User: How can an antibody grip a largely helical surface where charged side chains lie among greasy ones? The target is dephospho-CoA kinase from Hyphomicrobiales, and the binder is an Fv.

Target: MKIIGLTGSIAMGKSTTASFFKQAGIPVFSADEAVQQLYKSNPTVSLIARIFPDVVENGRVNNQELSKILAKDHEKLQILEKTIHPLVRKKEQKFIEKARQQGKELVVLDIPLLFETKSESRVDSVVVVSAPPEIQKKRAMSRPNMSEEKFAILNNRQMSDEEKKERADFVIDTGKDLEDTRKQVLHVIKKLSKDPSLKN

Starting Fv: VH: EVQLVQSGGDLVQPGGSLRLSCAVSGFTIRRAAMTWVRQAPGRGLEWVSLIVGKNTIEYADSVKGRFTISRDNSKNTLYLQMNSLRVEDTAVYYCARHNVQPPGGLGLDYWGQGTLVTVSS VL: DIQMTQSPSALSASVGDRVTITCQASQDIYSKLNWYQQKPGKAPKLLIYDASSLHTGVPSRFSGGGSGTDFTFTISSLQPEDIATYYCHQYDGWTETFGQGTKVELK

Predicted starting complex, target first:
Amino acid sequence: MKIIGLTGSIAMGKSTTASFFKQAGIPVFSADEAVQQLYKSNPTVSLIARIFPDVVENGRVNNQELSKILAKDHEKLQILEKTIHPLVRKKEQKFIEKARQQGKELVVLDIPLLFETKSESRVDSVVVVSAPPEIQKKRAMSRPNMSEEKFAILNNRQMSDEEKKERADFVIDTGKDLEDTRKQVLHVIKKLSKDPSLKN
Amino acid sequence: EVQLVQSGGDLVQPGGSLRLSCAVSGFTIRRAAMTWVRQAPGRGLEWVSLIVGKNTIEYADSVKGRFTISRDNSKNTLYLQMNSLRVEDTAVYYCARHNVQPPGGLGLDYWGQGTLVTVSS
Amino acid sequence: DIQMTQSPSALSASVGDRVTITCQASQDIYSKLNWYQQKPGKAPKLLIYDASSLHTGVPSRFSGGGSGTDFTFTISSLQPEDIATYYCHQYDGWTETFGQGTKVELK
Repeated sequence: MKIIGLTGSIAMGKSTTASFFKQAGIPVFSADEAVQQLYKSNPTVSLIARIFPDVVENGRVNNQELSKILAKDHEKLQILEKTIHPLVRKKEQKFIEKARQQGKELVVLDIPLLFETKSESRVDSVVVVSAPPEIQKKRAMSRPNMSEEKFAILNNRQMSDEEKKERADFVIDTGKDLEDTRKQVLHVIKKLSKDPSLKN
Repeated sequence: EVQLVQSGGDLVQPGGSLRLSCAVSGFTIRRAAMTWVRQAPGRGLEWVSLIVGKNTIEYADSVKGRFTISRDNSKNTLYLQMNSLRVEDTAVYYCARHNVQPPGGLGLDYWGQGTLVTVSS
Repeated sequence: DIQMTQSPSALSASVGDRVTITCQASQDIYSKLNWYQQKPGKAPKLLIYDASSLHTGVPSRFSGGGSGTDFTFTISSLQPEDIATYYCHQYDGWTETFGQGTKVELK
């Protein structure tokens, strides 16, 4: 079984690309989704409560209040991240093992900060999702509460798109229509698969 | 300076009631996870209860339904109301807090001096 | 509830000896384990937090290690002032558990 690492900069079409892998029958693990699931779990809520008592009511985390505090308290954010990282890794490992037991030939790990966290060693191939900068900016600006200043801050916190593409085994260009993106996903699947019937 | 000053320990009969107090200075109890931990004579430490955030409270099974943890934020004081007391509740009771200050982790970094509760006929 | 099995229950050692205490959790608690020292008639004192991190002001002869289910606490060179009972403590979830303690005595 080969493990594909899927990554890309903000607003490059990574979620769309991930959906095309899913439609092709390839299991996809989302790190962001795993974090959201963990934030609802008892061990994580109890941990957040001990770090940030003000954001917990009736055993539940107020996500809006947590987001406000995390933006202002960088040191407590580091405590939370240090504790959450192993839990996300455990969920990822269970996902991979389940896929192996099911006889899957390929899996996708959707890892937004794959290079920044030095996660290349956990995957067999790296797929980078990219679009021309003008299209990326247009997609980002269409989001509620996005500004040019906020986009620049978010984009500058990540490794450059050019450096990501240089390190990638495959680049998926989302700058055209959705059918073009889907065909590129199917091409990656064909190249990495030993089963020639996995081409849909 | 952080201090946890305990009071309210006494000798009581089985079935009786007692309220323990833990007066806190040096931090706001509303912003901390506060615990009660007890130690029977010659025995190990036993966690009793946790209070954190708004209305988030947990108890050890051995005290559920009999003990009530609470706090008064205006007095910066933690309480443990103990009802239907049993001989096996005889212990030194400590209040403690989970550390919330970086770079430290989530250990119980400050403890009260302990309050002896004796339940005997 | 998560069970914490601490071993040994008691030990005797000479000044300068290396002392090792173990603690086993009934399930994966990651690194959510602390170590405390308690002297007779006194409240417990935090030594090690989150399995391996030394609490402020604690001498460097104390150390902790392990993760998951198996944890160790070590005094690299026992001093007379280290005569105490030592407890492990887990906080993975809403309920917490202490080990039964290890009494350390001088030979």

Expert: It needs to cover nonpolar patches while giving buried charges a partner. Every structure and outcome here is computed, not measured. Numbering is sequential along each chain; binder residues carry VH or VL, and the rest are the target's. Each round is compared with the parent, the best design so far.

User: If we swap VH arginine 31 to glutamine, VH valine 100 to isoleucine and VL glutamate 96 to tyrosine, does the binder hold on differently?

Expert: Yes, its predicted hold is far weaker, with no reliable pose. The original VH residues only graze the target, but VL Glu96 in CDR-L3 forms a salt bridge with Arg50. Losing that charge is the likeliest cause, though it isn't isolated.

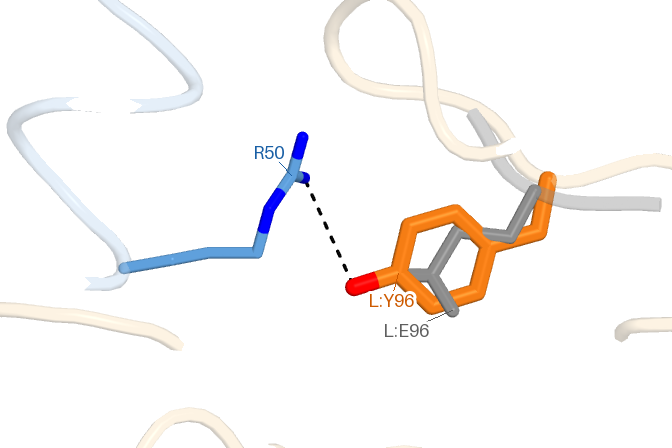
VL glutamate 96 to tyrosine beside target Arg50, with the old side chain gray, the new orange and target residues blue. In every panel, a dashed line is a polar contact in that particular model; the discussion ignores those that don't recur across predictions.

User: Would VH asparagine 55 to glycine with VH leucine 106 to aspartate mature affinity?

Expert: No, predicted affinity erodes sharply, and the placement becomes uncertain. VH Asn55 only brushes Asn58, while VH Leu106 in CDR-H3 rests against Arg50 and Ile51. Burying a carboxylate beside isoleucine may be costly, or the glycine may loosen CDR-H2.

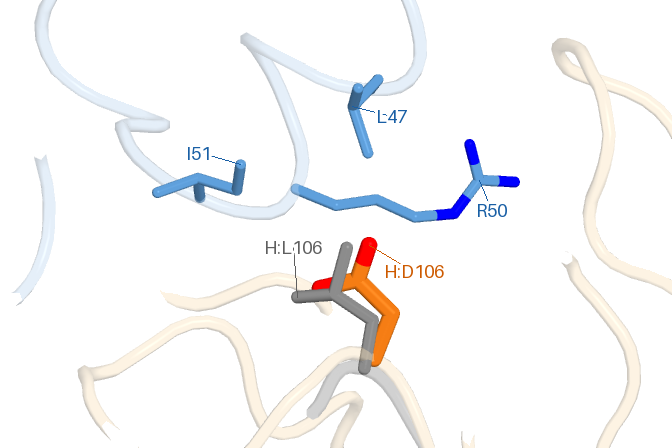
VH leucine 106 to aspartate, overlaid on the parent's pose, with target Leu47, Arg50 and Ile51.

User: What does VH glycine 53 to lysine do to affinity?

Expert: It lowers predicted affinity and leaves no trustworthy pose. This CDR-H2 glycine skims Pro53 and Val56. Lysine may not fit, or the loop may need glycine's backbone freedom.

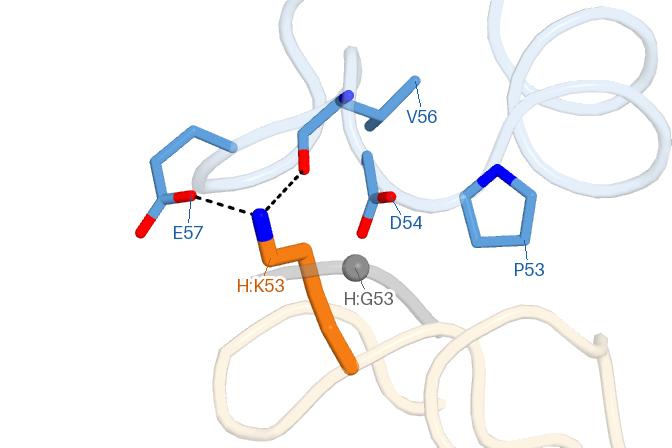
VH glycine 53 to lysine, with target Pro53, Asp54, Val56 and Glu57.

User: Is the interaction likely to be reinforced by VL serine 31 to lysine?

Expert: Yes, it is predicted to strengthen, and this becomes the parent. Neither residue makes lasting target contact. Its CDR-L1 neighbour VL Tyr30, however, gains a hydrogen bond to the Lys82 backbone and contact with Thr83, suggesting an indirect effect on the loop.

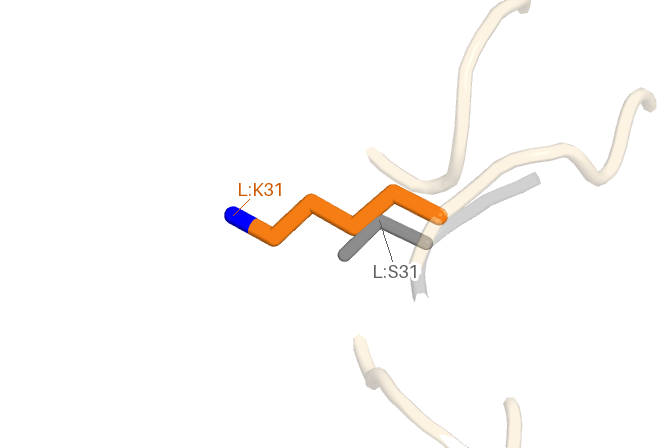
VL serine 31 to lysine, with no target residue near enough to draw.

User: Does the hold change with VH histidine 98 to tyrosine and VL tyrosine 30 to phenylalanine?

Expert: Yes, the modelled hold weakens. Either ring at VH 98 lies against Arg50. VL Phe30 keeps Pro86 and reaches Leu87, but gives up Thr83 and, lacking a hydroxyl, the bond to Lys82. That loss may matter in this parent.

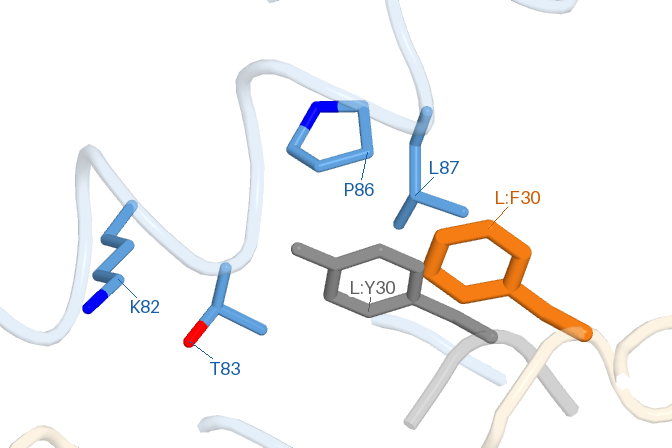
VL tyrosine 30 to phenylalanine, with target Lys82, Thr83, Pro86 and Leu87.

User: Would VH alanine 32 to aspartate with VL lysine 32 to valine count as affinity-maturing?

Expert: No, predicted affinity stays flat. VH 32 grazes Pro53 either way. VL Val32 settles against Pro43, which the lysine only brushed, but gains are perhaps offset by losses, including VH Val52's contact with Pro53.

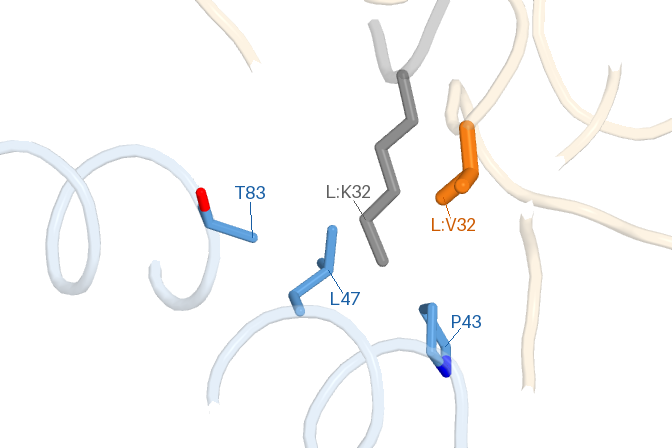
VL lysine 32 to valine, with target Pro43, Leu47 and Thr83.

User: What does VL lysine 32 to tyrosine do?

Expert: It lowers predicted affinity. The ring covers Pro43, Leu47 and Leu87, a nonpolar patch that lysine hardly uses. Yet VL Tyr30 loses Lys82 and Thr83, and VH Pro102 loses Lys76, so the new packing may come at other residues' expense.

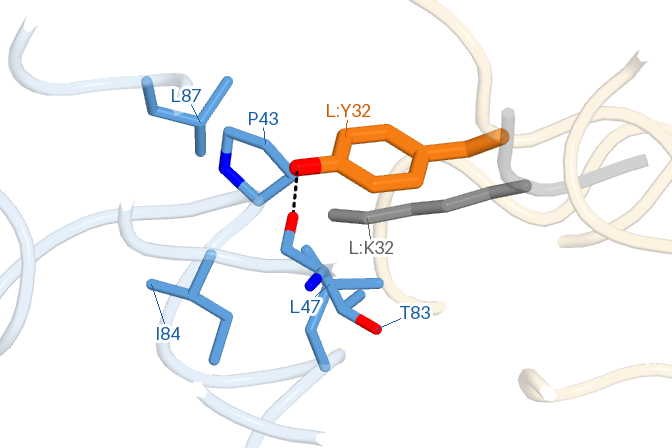
VL lysine 32 to tyrosine, with target Pro43, Leu47, Thr83, Ile84 and Leu87.

User: Are VL tyrosine 91 to asparagine and VL glutamate 96 to valine likely to reinforce the interaction?

Expert: No, they are predicted to undermine it, and the pose changes. The parent meets Arg50 with both the ring and the carboxylate; neither replacement keeps steady target contact. This again suggests that Arg50 anchors the binder, though the two losses can't be separated.

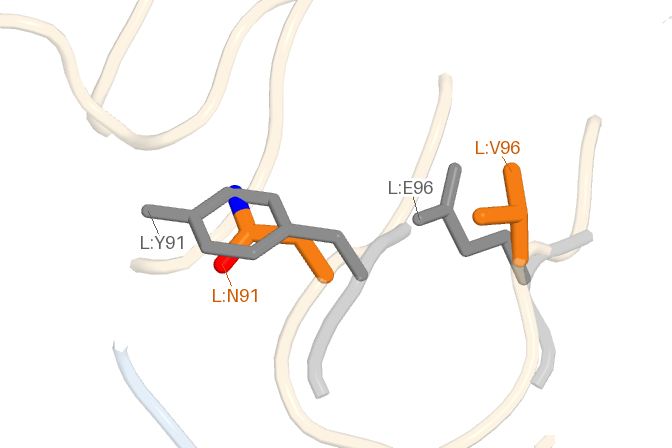
VL tyrosine 91 to asparagine and VL glutamate 96 to valine, with the parent overlaid on the new pose and no target residue in range.

User: If we combine VH proline 103 to asparagine, VL tyrosine 30 to phenylalanine and VL lysine 32 to tyrosine, does the grip differ?

Expert: Yes, the predicted grip improves, and all three carry forward. VL Phe30 lies across Pro86, Leu87 and Lys90, while VL Tyr32 covers Pro43, Leu47 and Leu87. VH Asn103 grazes Lys82, where proline had no stable contact, and the VH Gly104 backbone bonds to Thr83.

Both VL substitutions appeared in weaker designs earlier. Perhaps the rings suit each other, or removing proline lets CDR-H3 adjust; no single substitution can take the credit.

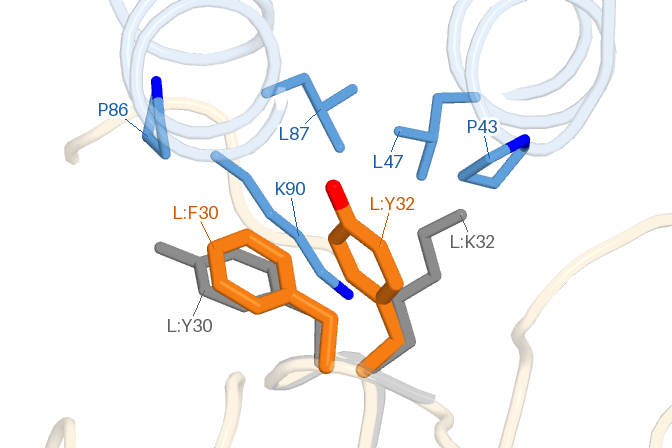
VL tyrosine 30 to phenylalanine and VL lysine 32 to tyrosine, with the parent overlaid on the new pose, beside target Pro43, Leu47, Pro86, Leu87 and Lys90.

User: Would VH arginine 30 to histidine mature affinity?

Expert: No, computed affinity stays level, so the arginine remains. Its CDR-H1 salt bridge to Asp54 gives way to glancing contact, while VH Lys54 gains a bridge to Glu57. One may compensate for the other.

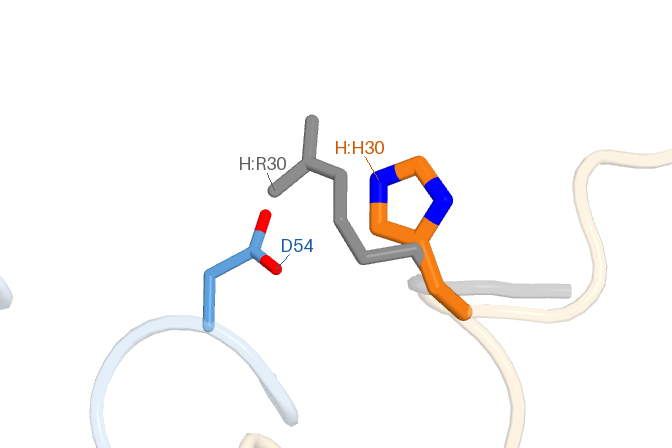
VH arginine 30 to histidine, with target Asp54.

User: What do VH glutamine 101 to asparagine and VL aspartate 92 to leucine do to affinity?

Expert: They raise predicted affinity, giving a new parent. VH 101 has no steady contact either way. VL Asp92 only skimmed Pro43, whereas leucine nestles against it and bonds through its backbone to Ser46. Elsewhere, VL Tyr32 bonds to the Thr83 backbone and VH Asn103 to Glu75, although VH Gly104 loses its bond. Leucine plausibly suits the nonpolar proline better, but its share isn't isolated.

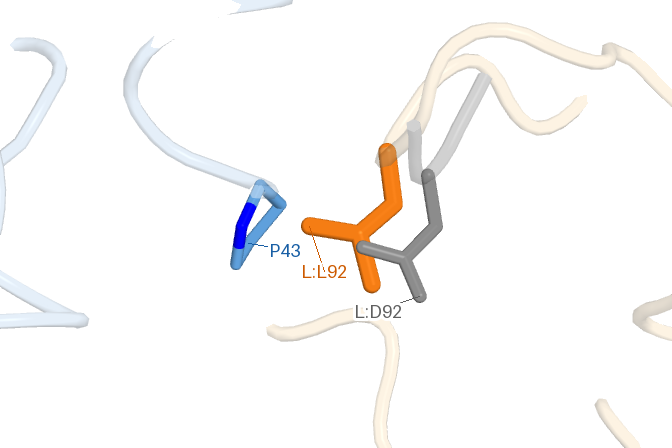
VL aspartate 92 to leucine, with target Pro43.

User: Is VH histidine 98 to tyrosine, now alone, likely to reinforce the interaction?

Expert: No, the prediction leaves it as is. Tyrosine keeps the contact with Arg50 but drops histidine's hydrogen bond, while VH Val100 gains Ile51 and Ile79. That bond seems dispensable here, and the histidine stays.

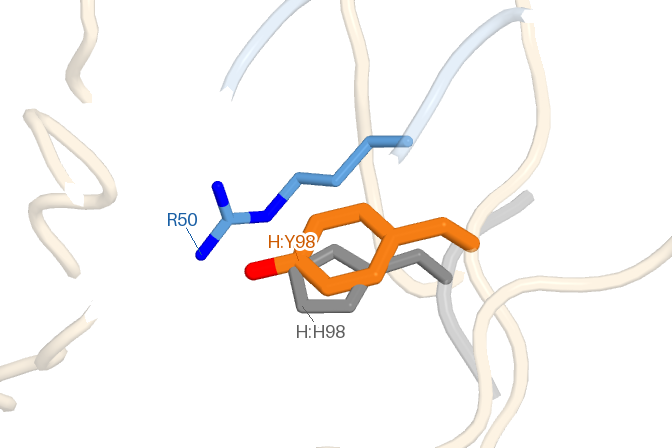
VH histidine 98 to tyrosine, with target Arg50.

User: Does swapping VL serine 53 to asparagine alter the hold?

Expert: Not really; the modelled hold is as before. Neither small polar residue engages the target from this CDR-L2 position.

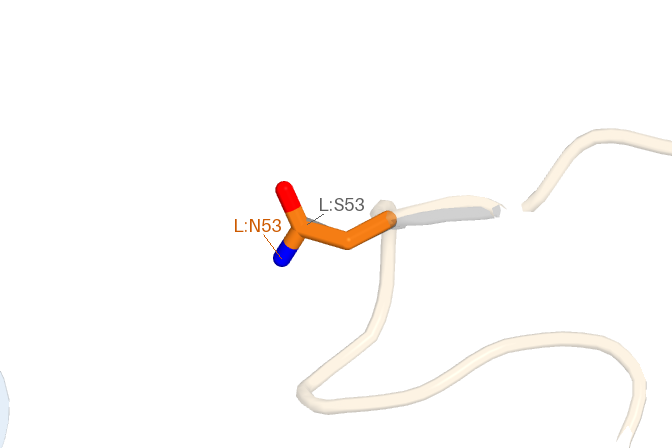
VL serine 53 to asparagine, with no target residue close enough to show.

User: Would VH isoleucine 29 to leucine be affinity-maturing?

Expert: No, predicted affinity stays flat. This conservative CDR-H1 substitution makes no lasting target contact before or after.

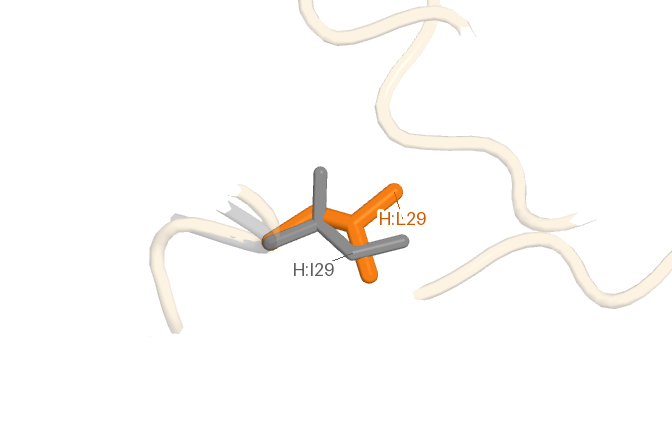
VH isoleucine 29 to leucine, with no target residue within drawing range.

User: What do VL phenylalanine 30 to arginine, VL lysine 31 to glycine and VL leucine 92 to isoleucine do?

Expert: They lower predicted affinity greatly. VL Arg30 keeps Leu87 but loses Pro86 and brings positive charge near Lys90. VL Gly31 forfeits the Pro86 contact that lysine makes in this parent, and VL Tyr32 loses its Thr83 bond. VL Ile92 preserves leucine's contacts, so repulsion and lost CDR-L1 packing are the likelier causes.

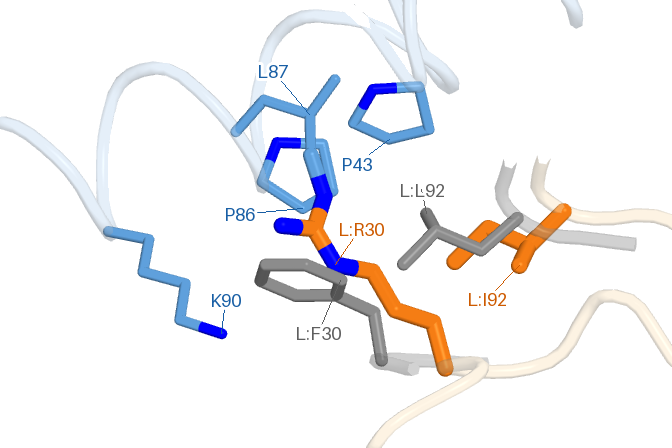
VL phenylalanine 30 to arginine and VL leucine 92 to isoleucine, with target Pro43, Pro86, Leu87 and Lys90.

User: Is reinforcement likely from VL phenylalanine 30 to isoleucine, VL tyrosine 32 to asparagine and VL leucine 92 to valine?

Expert: No, the predicted interaction is far weaker. VL Ile30 keeps Pro86 and Leu87 but misses Lys90. VL Asn32 scarcely reaches Leu47 and lacks the Thr83 bond, and VL Lys31 loses Pro86. VL Val92 retains its contacts, so the smaller CDR-L1 side chains probably leave this patch poorly covered.

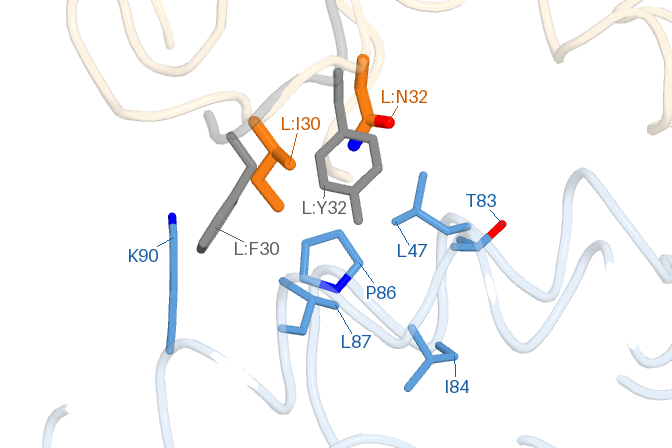
VL phenylalanine 30 to isoleucine and VL tyrosine 32 to asparagine, with target Leu47, Thr83, Ile84, Pro86, Leu87 and Lys90.

User: If we swap VH leucine 106 to alanine, is the hold any different?

Expert: Not really; it is predicted to be about the same. Alanine still meets Arg50 and loses Ile51, which VH Val100 picks up. Leucine's bulk seems optional, so the earlier drop with aspartate more likely reflects its charge or the accompanying glycine.

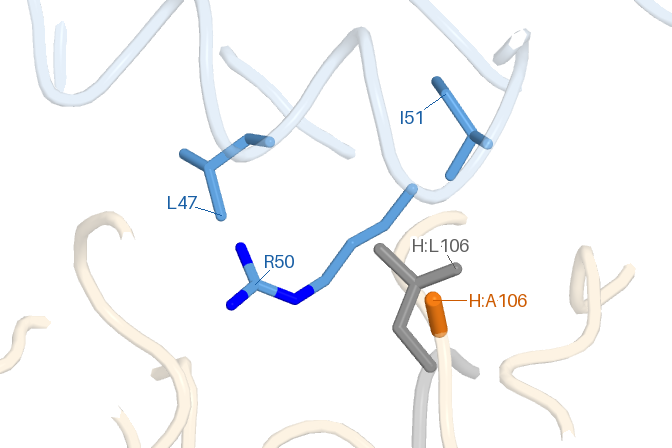
VH leucine 106 to alanine, with target Leu47, Arg50 and Ile51.

User: Which design comes out best, and what does this target want?

Expert: The best carries VH Asn101 and Asn103 with VL Phe30, Lys31, Tyr32 and Leu92. It is predicted to bind far better than the start, with a confidently modelled interface.

Final Fv: VH: EVQLVQSGGDLVQPGGSLRLSCAVSGFTIRRAAMTWVRQAPGRGLEWVSLIVGKNTIEYADSVKGRFTISRDNSKNTLYLQMNSLRVEDTAVYYCARHNVNPNGGLGLDYWGQGTLVTVSS VL: DIQMTQSPSALSASVGDRVTITCQASQDIFKYLNWYQQKPGKAPKLLIYDASSLHTGVPSRFSGGGSGTDFTFTISSLQPEDIATYYCHQYLGWTETFGQGTKVELK

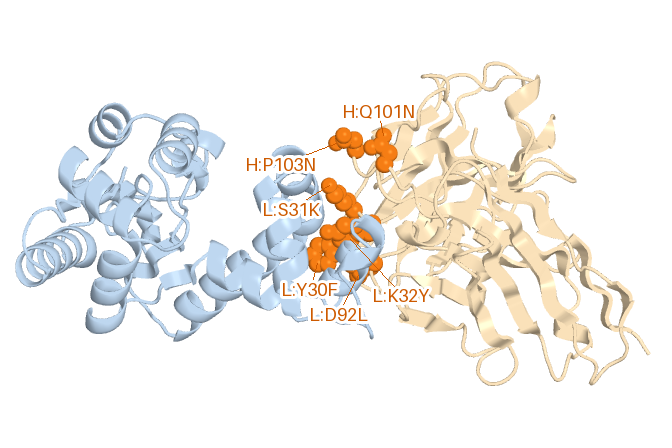
The whole final complex, with the target pale blue, the binder pale orange and side chains that differ from the start as orange spheres.

The predictions favor surrounding Arg50 with a carboxylate at VL 96 and rings at VL 91 and VH 98. For the patch spanning Pro43, Leu47, Pro86 and Leu87, they favor aromatics at VL 30 and 32, lysine at VL 31 and a nonpolar residue at VL 92. The aromatic pair is favored only as tested, alongside VH Asn103, which reaches Glu75.

VL Trp94 against Asn42, Val45, Ser46 and Ala49, VL Asp28 paired with Lys90, and CDR-H2 backbone bonding to Val56 also support the modelled interface, though none of these contacting residues is varied. VH 29, VH 30 and VL 53 tolerate the substitutions tried, and VH 106 accepts leucine or alanine.

The predictions argue against removing Arg50's acidic partner, placing positive charge beside Lys90, shrinking the CDR-L1 rings, putting lysine at VH 53 and, more tentatively, burying an acid at VH 106.